Student: Which surface does this minibinder cover? The target is a phosphotransferase enzyme family protein from Actinomycetes.

Target sequence: MLEAVARQYAALLSGLATAGAGRAVLPEVSADRWREFAARVRAELFPLMSFTGRERAERELGALDVLPYLTTAVVHGDLGAENVLWEWVRGVPRLSGVVDWDEVALGDPAEDLAAIGASYGEGLLGRVLALSGLSGGGVVERISAIRATFAFQQALYAWHDGDEGELADGLAGYR

Starting binder: MKKRSFFLIVEEIDDELIFYLIFEEDDKKYILAINGKNASIYEYDIEKDELYLIDKNGDDIIILEI

Predicted complex (target, then binder):
């Protein structure tokens, strides 16, 4: 079951990477996206963090400063498990669809890989990397840096929605 | 916040998955067809009811359905 899921994610992501090398009619991610994201985290979330939490957050945000600006792949941008549809065909999972492409852009494939790692863990992520051919070029470090932002993304979204439970959950490691 | 409509169709042909991302950009309709190693981008010409390959990487992915 793990291998069937990994193979289908690998086919999707390697295909999106193949498609993206400057040829798509899709917009590129902003070169300023991580700098602007970090500014929002500092302005809106740091007041809710402890001193130690802010020190951790500064280290994690600093990892974003060294990310290269890559626009080489079509990136879904929100490839959590809730946006990928599966059917059971004779006891084997079959990818049947992907929804919520609102964030689609030309960008860094590490972003979608980070979402897979966050949703499924290191075992599936490792197989997807091996099968997709996307395992080189410092991608593991970029995945790690991007995954560290997911708590902040949850907290920012929850803060704007007034969802105090989700906000507290997102900031649990920073209080 | 303004959102665009996009959707993806999955087919299995000869034990290989082919993904079609169908989307609109700048009032034009496109189909991005991909498998694990090839990509083709088509534009739909509404006046002629035809698909035109506008770019690719690797072998063509031929679209047999409109």
């Amino acid at each position: 079951m793990l291998e069937a899921v990994a193979r289908q994610y690998a086919a999707l992501l390697s295909g999106l990477a193949t498609a993206g090398a400057g040829r798509a009619v899709l917009p590129e991610v902003s070169a300023d996206r991580w700098r602007e994201f970090a500014a929002r985290v500092r302005a809106e979330l740091f007041p809710l963090m402890s001193f130690t939490g802010r020190e951790r957050a500064e280290r994690e945000l600093g990892a974003l400063d060294v990310l290269p600006y890559l626009t080489t792949a079509v990136v879904h941008g929100d490839l959590g498990a809730e946006n990928v549809l599966w059917e059971w065909v004779r006891g084997v999972p079959r990818l049947s669809g992907v929804v919520d492409w609102d964030e689609v852009a030309l960008g860094d494939p590490a972003e979608d890989l980070a979402a897979i790692g966050a949703s499924y863990g290191e075992g599936l992520l490792g197989r997807v990397l091996a099968l997709s051919g996307l395992s080189g070029g410092g991608v593991v470090e970029r995945i790690s840096a991007i995954r560290a932002t997911f708590a902040f993304q949850q907290a920012l979204y929850a803060w704007h929605d007034g969802d105090e439970g989700e906000l507290a959950d997102g900031l649990a490691g920073y209080r | 916040m303004k959102k665009r409509s996009f959707f993806l169709i999955v087919e299995e042909i000869d034990d290989e998955l082919i993904f079609y991302l169908i989307f609109e950009e700048d009032d034009k309709k496109y189909i991005l067809a991909i498998n694990g190693k090839n990509a083709s981008i088509y534009e739909y010409d509404i006046e002629k009811d035809e698909l035109y390959l506008i770019d690719k990487n690797g072998d063509d992915i031929i679209i047999l359905e409109i």

Tutor: The binder lays its sheet across a largely nonpolar patch of the target: a helix including Ala11 to Ala19, a loop bearing Arg23 and Val25, and a strand leading from Arg94 toward Trp101. All structures and effects here are computed rather than measured, with each effect resting on a prediction of the interface.

Student: What happens with isoleucine in place of Tyr30 and alanine in place of Lys56 in the binder?

Tutor: Tyr30 rests on target Val25, and the Lys56 backbone hydrogen-bonds to target Arg23. Predicted affinity falls, so the starting design remains the running best. Ile30 still meets Val25, but Ala56 has no lasting contact, and binder Leu32 leaves target Ala19. Either change could be responsible.

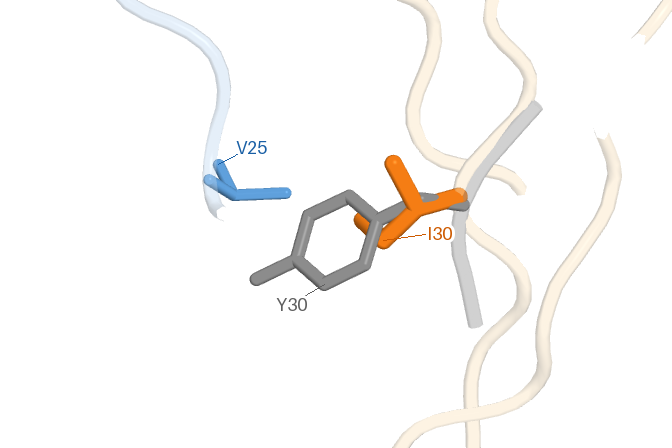
Isoleucine in place of Tyr30 near target Val25, with the old side chain gray, the new one orange and the target blue. In every panel, a dashed line is a polar contact in that particular model; some don't hold up in repeat predictions, and the text doesn't count them.

Student: And proline in place of Gly36?

Tutor: This loop glycine's backbone hydrogen-bonds to target Ser14. The change is expected to enhance affinity and is kept. Pro36 sits against target Ala11, and its backbone bonds to target Thr18. Binder Leu8 gains a backbone bond with target Val98, though binder Phe19 leaves target Leu95. Proline may stiffen the loop while adding nonpolar contact.

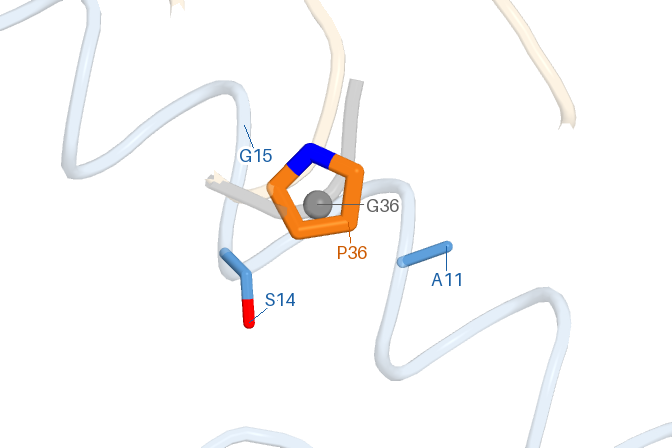
Proline in place of Gly36, with target Ala11, Ser14 and Gly15.

Student: What about isoleucine in place of Phe7?

Tutor: Phe7, on the first strand, only grazes target Val98 and Trp101. Computed binding goes down, and the change is dropped. Ile7 makes no steady contact, and the backbone bond between binder Leu8 and target Val98 disappears, suggesting that the strand pairing is easily disturbed in this design.

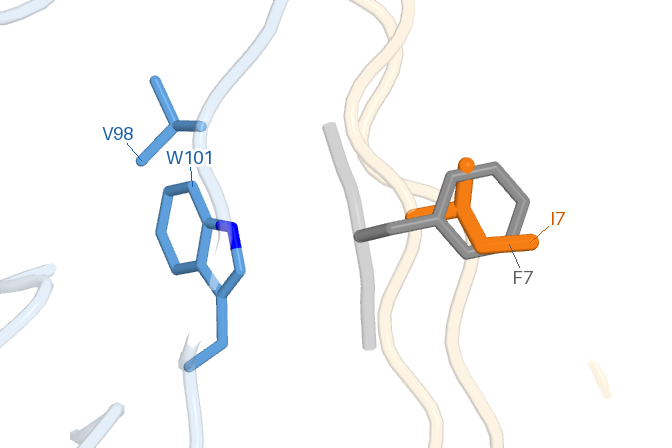
Isoleucine in place of Phe7, with target Val98 and Trp101.

Student: How does serine in place of Ala39 fare?

Tutor: Ala39, on the fourth strand, lies against target Thr18 and Ala19. This is predicted to be harmful, so alanine stays. Ser39 keeps Ala19 and bonds to the backbone of target Ala21. Binder Glu25 reaches target Val25, but binder Leu32 shifts off Ala19 and binder Asn57 stops packing against Thr18. The rearrangement may cost more than the hydrogen bond returns.

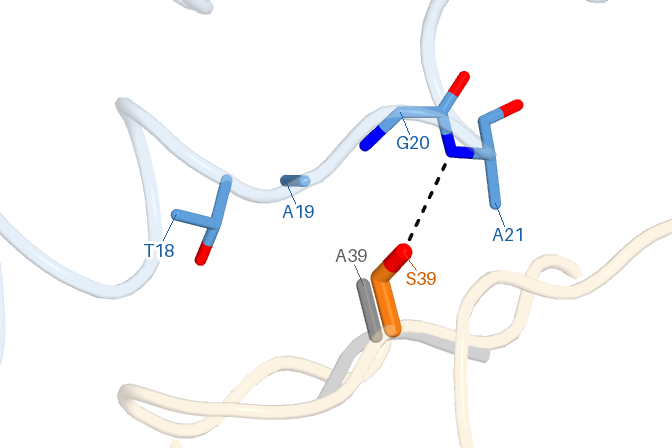
Serine in place of Ala39, with target Thr18, Ala19 and Ala21.

Student: And histidine in place of Ile9, with isoleucine in place of Ala39?

Tutor: Ile9, on the first strand, brushes target Ser96, while Ala39 meets target Thr18 and Ala19. Predicted affinity falls sharply, and both changes are discarded. No reliable pose emerges, so the new contacts are unknown. Isoleucine might crowd the helix, but the histidine could also be responsible.

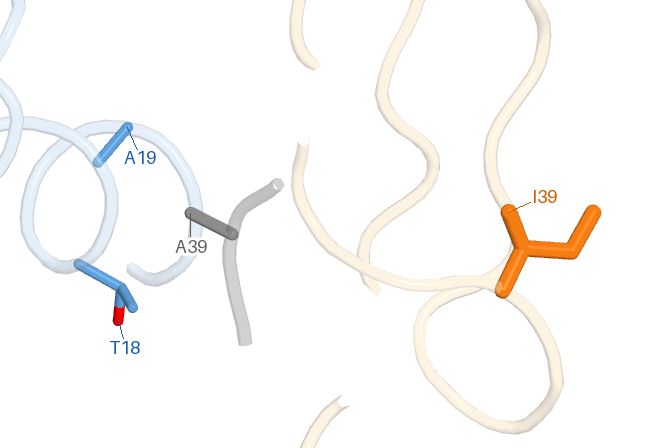
Isoleucine in place of Ala39, laid onto the earlier design's pose, with target Thr18 and Ala19.

Student: What comes of phenylalanine in place of Ile34 and leucine in place of Ile41?

Tutor: Ile34, on the third strand, touches target Gly15 and Leu16; Ile41, on the fourth, has no stable contact in the running best. Computed binding goes up, and both carry forward. Phe34 additionally reaches target Leu12 and Ala19, and Leu41 finds target Val25, although binder Leu8 loses its backbone bond. The ring plausibly fills the space over Gly15, which lacks a side chain, but neither change is tested alone.

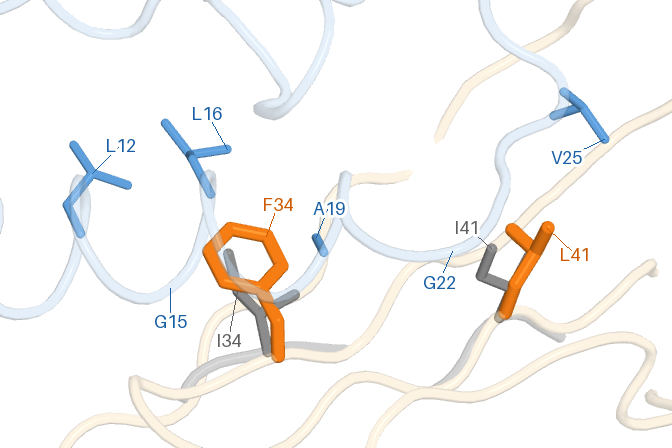
Phenylalanine in place of Ile34 and leucine in place of Ile41, with target Leu12, Gly15, Leu16, Ala19 and Val25.

Student: What about aspartate in place of Phe6 and alanine in place of Val10?

Tutor: Phe6, in a loop, contacts target Leu26, Trp101 and Val104; Val10, on the first strand, contacts target Leu95 and Ser96. The pair is predicted to be helpful and joins the running best. Asp6 retains only Trp101. Ala10 keeps its partners and adds a backbone bond with Ser96, while binder Leu8 meets target Gly97 and regains its bond with target Val98. Together, the smaller residues may let the strands pair more closely.

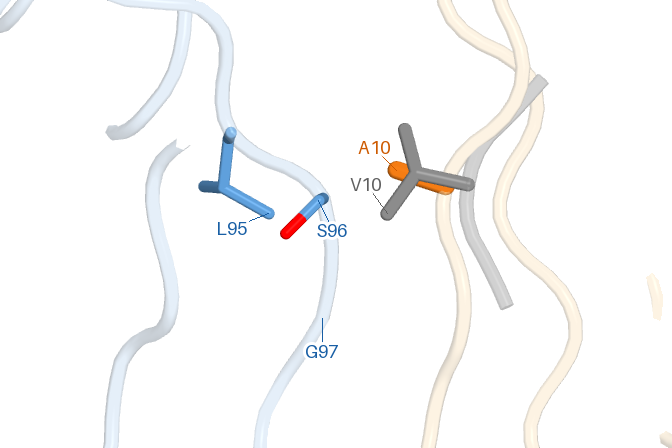
Alanine in place of Val10, with target Leu95, Ser96 and Gly97.

Student: And tyrosine in place of Ala10?

Tutor: Ala10 nestles against target Leu95 and pairs with the backbone of target Ser96. The change is expected to reduce affinity greatly, so alanine stays. Tyr10 trades those contacts for packing and a hydrogen bond with target Arg94, and binder Leu8 leaves target Gly97. The ring is probably too bulky for close strand pairing.

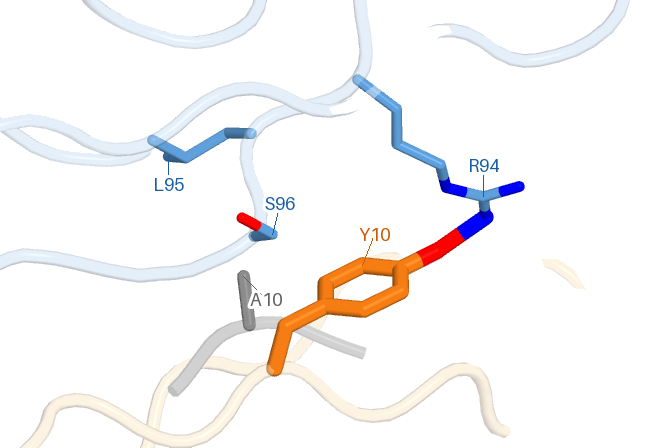
Tyrosine in place of Ala10, with target Arg94, Leu95 and Ser96.

Student: How about alanine in place of Ser5 and tyrosine in place of Asn35?

Tutor: Ser5, in a loop, has no regular partner; Asn35, on the third strand, skims target Gly15 and Thr18. Computed binding goes down steeply, and neither is kept. The contacts are essentially unchanged and do not explain the loss.

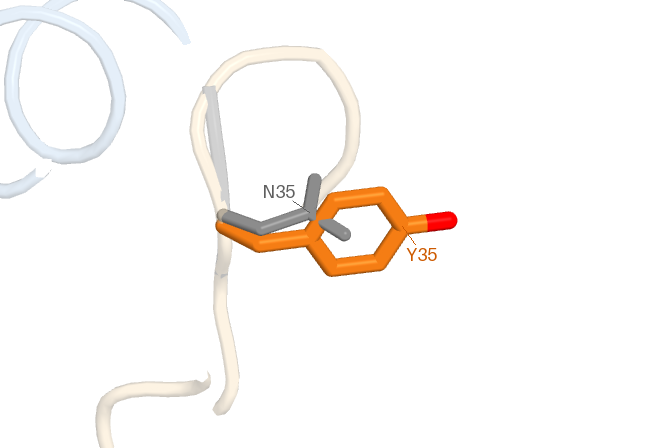
Tyrosine in place of Asn35, with no target residue close enough to draw.

Student: What does isoleucine in place of Phe7 do in the current running best?

Tutor: Phe7 still just brushes target Val98 and Trp101. This time the change is predicted to be harmless, though it is not adopted. Ile7 meets target Val99, and the backbone of binder Arg4 bonds to target Asp102. Binder Leu8 keeps its backbone bond, so the strand pairing may now be more tolerant.

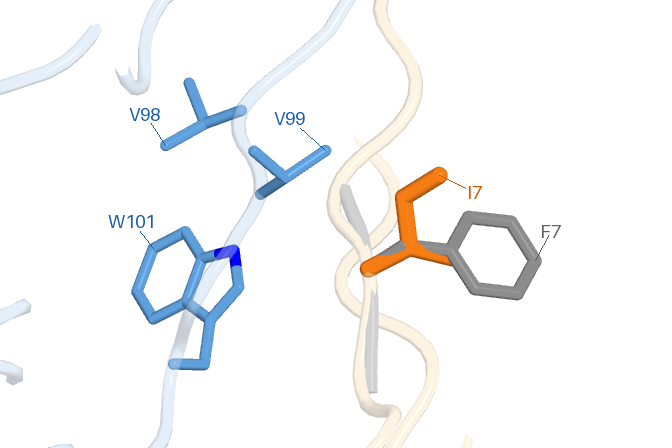
Isoleucine in place of Phe7, with target Val98, Val99 and Trp101.

Student: And phenylalanine in place of Leu8, with tryptophan in place of Ala10?

Tutor: Between them, Leu8 and Ala10 cover target Leu95 through Val98 and Trp101, and supply the backbone pairing. Predicted affinity falls a long way, and the pair is rejected. Neither new residue holds a contact; binder Phe7 instead settles on target Leu12, Val98 and Trp101. The added bulk probably displaces the strand.

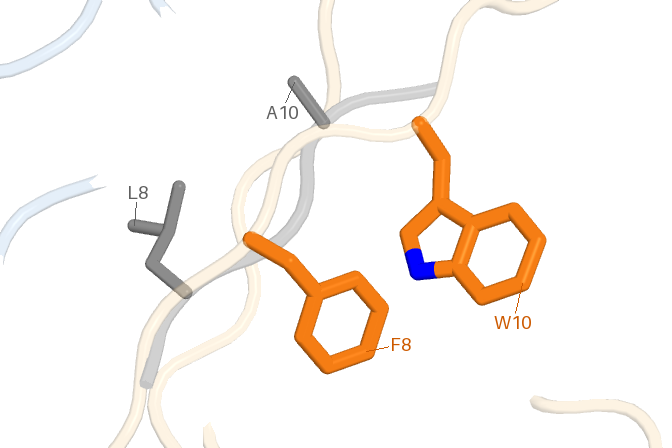
Phenylalanine in place of Leu8 and tryptophan in place of Ala10, with the old binder laid onto the new pose and no target residue close enough to draw.

Student: What about arginine in place of Lys2 and lysine in place of Glu12?

Tutor: Lys2, in a loop, has no lasting contact; Glu12, on the first strand, forms a salt bridge with target Arg94. Predicted affinity is about unchanged, and the running best stands. Arg2 stays free, and Lys12 lies against Arg94 despite their like charges. The salt bridge apparently contributes little.

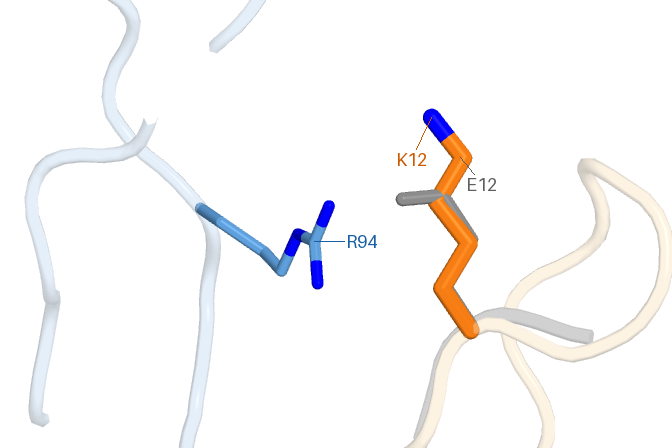
Lysine in place of Glu12, with target Arg94.

Student: How does serine in place of Ala39 fare now?

Tutor: Ala39 still touches target Thr18 and Ala19. Computed binding holds roughly level, and alanine is retained. Ser39 keeps Ala19 and bonds to target Arg23, while binder Asn57 moves its hydrogen bond from target Thr18 to Ala21. Binder Leu32 stays on Ala19 this time, which may explain the milder result.

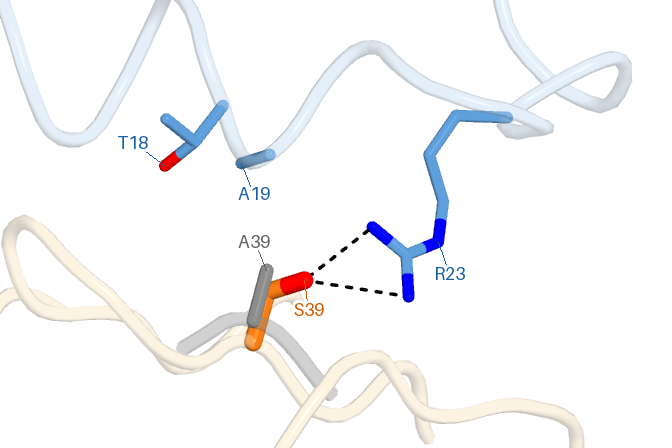
Serine in place of Ala39, with target Thr18, Ala19 and Arg23.

Student: And tryptophan in place of Phe23, with glutamate in place of Leu32?

Tutor: Phe23, on the second strand, covers target Val25 and Leu26; Leu32, on the third, covers target Ala19. The pair is predicted to be very harmful and is dropped. The binder cannot be placed with confidence. Burying a charge or crowding the target loop could each be costly, but this trial cannot separate them.

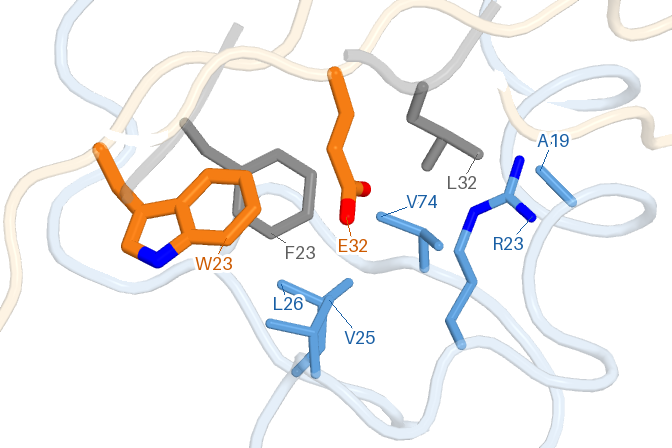
Glutamate in place of Leu32 and tryptophan in place of Phe23, with target Ala19, Arg23, Val25 and Leu26.

Student: What about lysine in place of Arg4?

Tutor: Arg4, in a loop, lightly touches target Asp102. The change is predicted to be harmless, but is not kept. Lys4 preserves both the charge and the glancing contact.

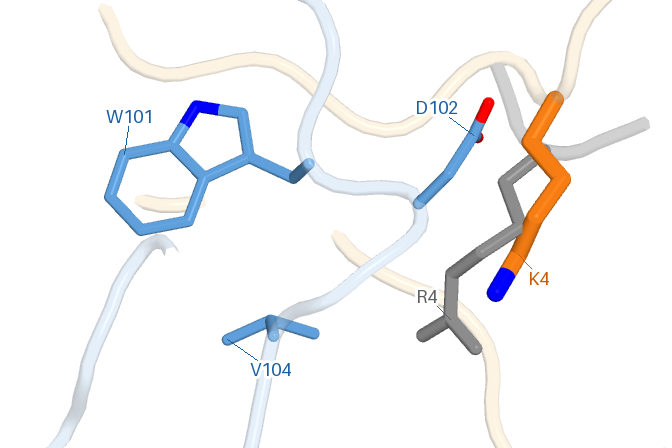
Lysine in place of Arg4, with target Trp101, Asp102 and Val104.

Student: And histidine in place of Arg4?

Tutor: Arginine again offers only that faint contact with target Asp102. Predicted affinity hardly moves, so arginine stays. His4 also grazes Asp102; since histidine is mostly neutral, charge here seems unimportant.

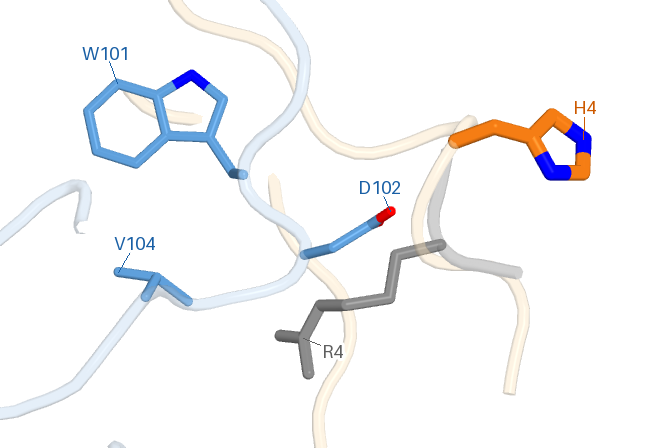
Histidine in place of Arg4, with target Trp101, Asp102 and Val104.

Student: Which design is best overall?

Tutor: The one carrying Asp6, Ala10, Phe34, Pro36 and Leu41. Its predicted binding is far better than the start's, and its interface is confidently modelled.

Final binder: MKKRSDFLIAEEIDDELIFYLIFEEDDKKYILAFNPKNASLYEYDIEKDELYLIDKNGDDIIILEI

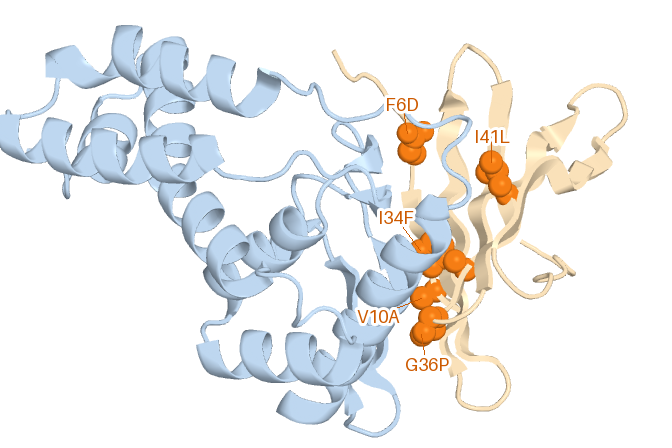
The whole final complex, with the target pale blue, the binder pale orange and side chains that differ from the start as orange spheres.

Student: So what does this target want from a binder?

Tutor: The predictions favor backbone pairing with target Ser96 and Val98, supported by leucine at binder position 8 and a small residue at 10. Against the target helix, they favor an aromatic ring at binder position 34, proline at 36 and a small residue at 39. Nonpolar binder residues at 23, 32 and 41 cover target Ala19, Val25 and Leu26. Several of these preferences rest on paired changes, while charge at binder positions 4 and 12 appears to matter little.

The predictions argue against bulk at binder position 10 and, less certainly, against larger residues at 8, 23 or 39 and a charge at 32. They also disfavor alanine at 5 combined with tyrosine at 35, although those positions scarcely meet the target.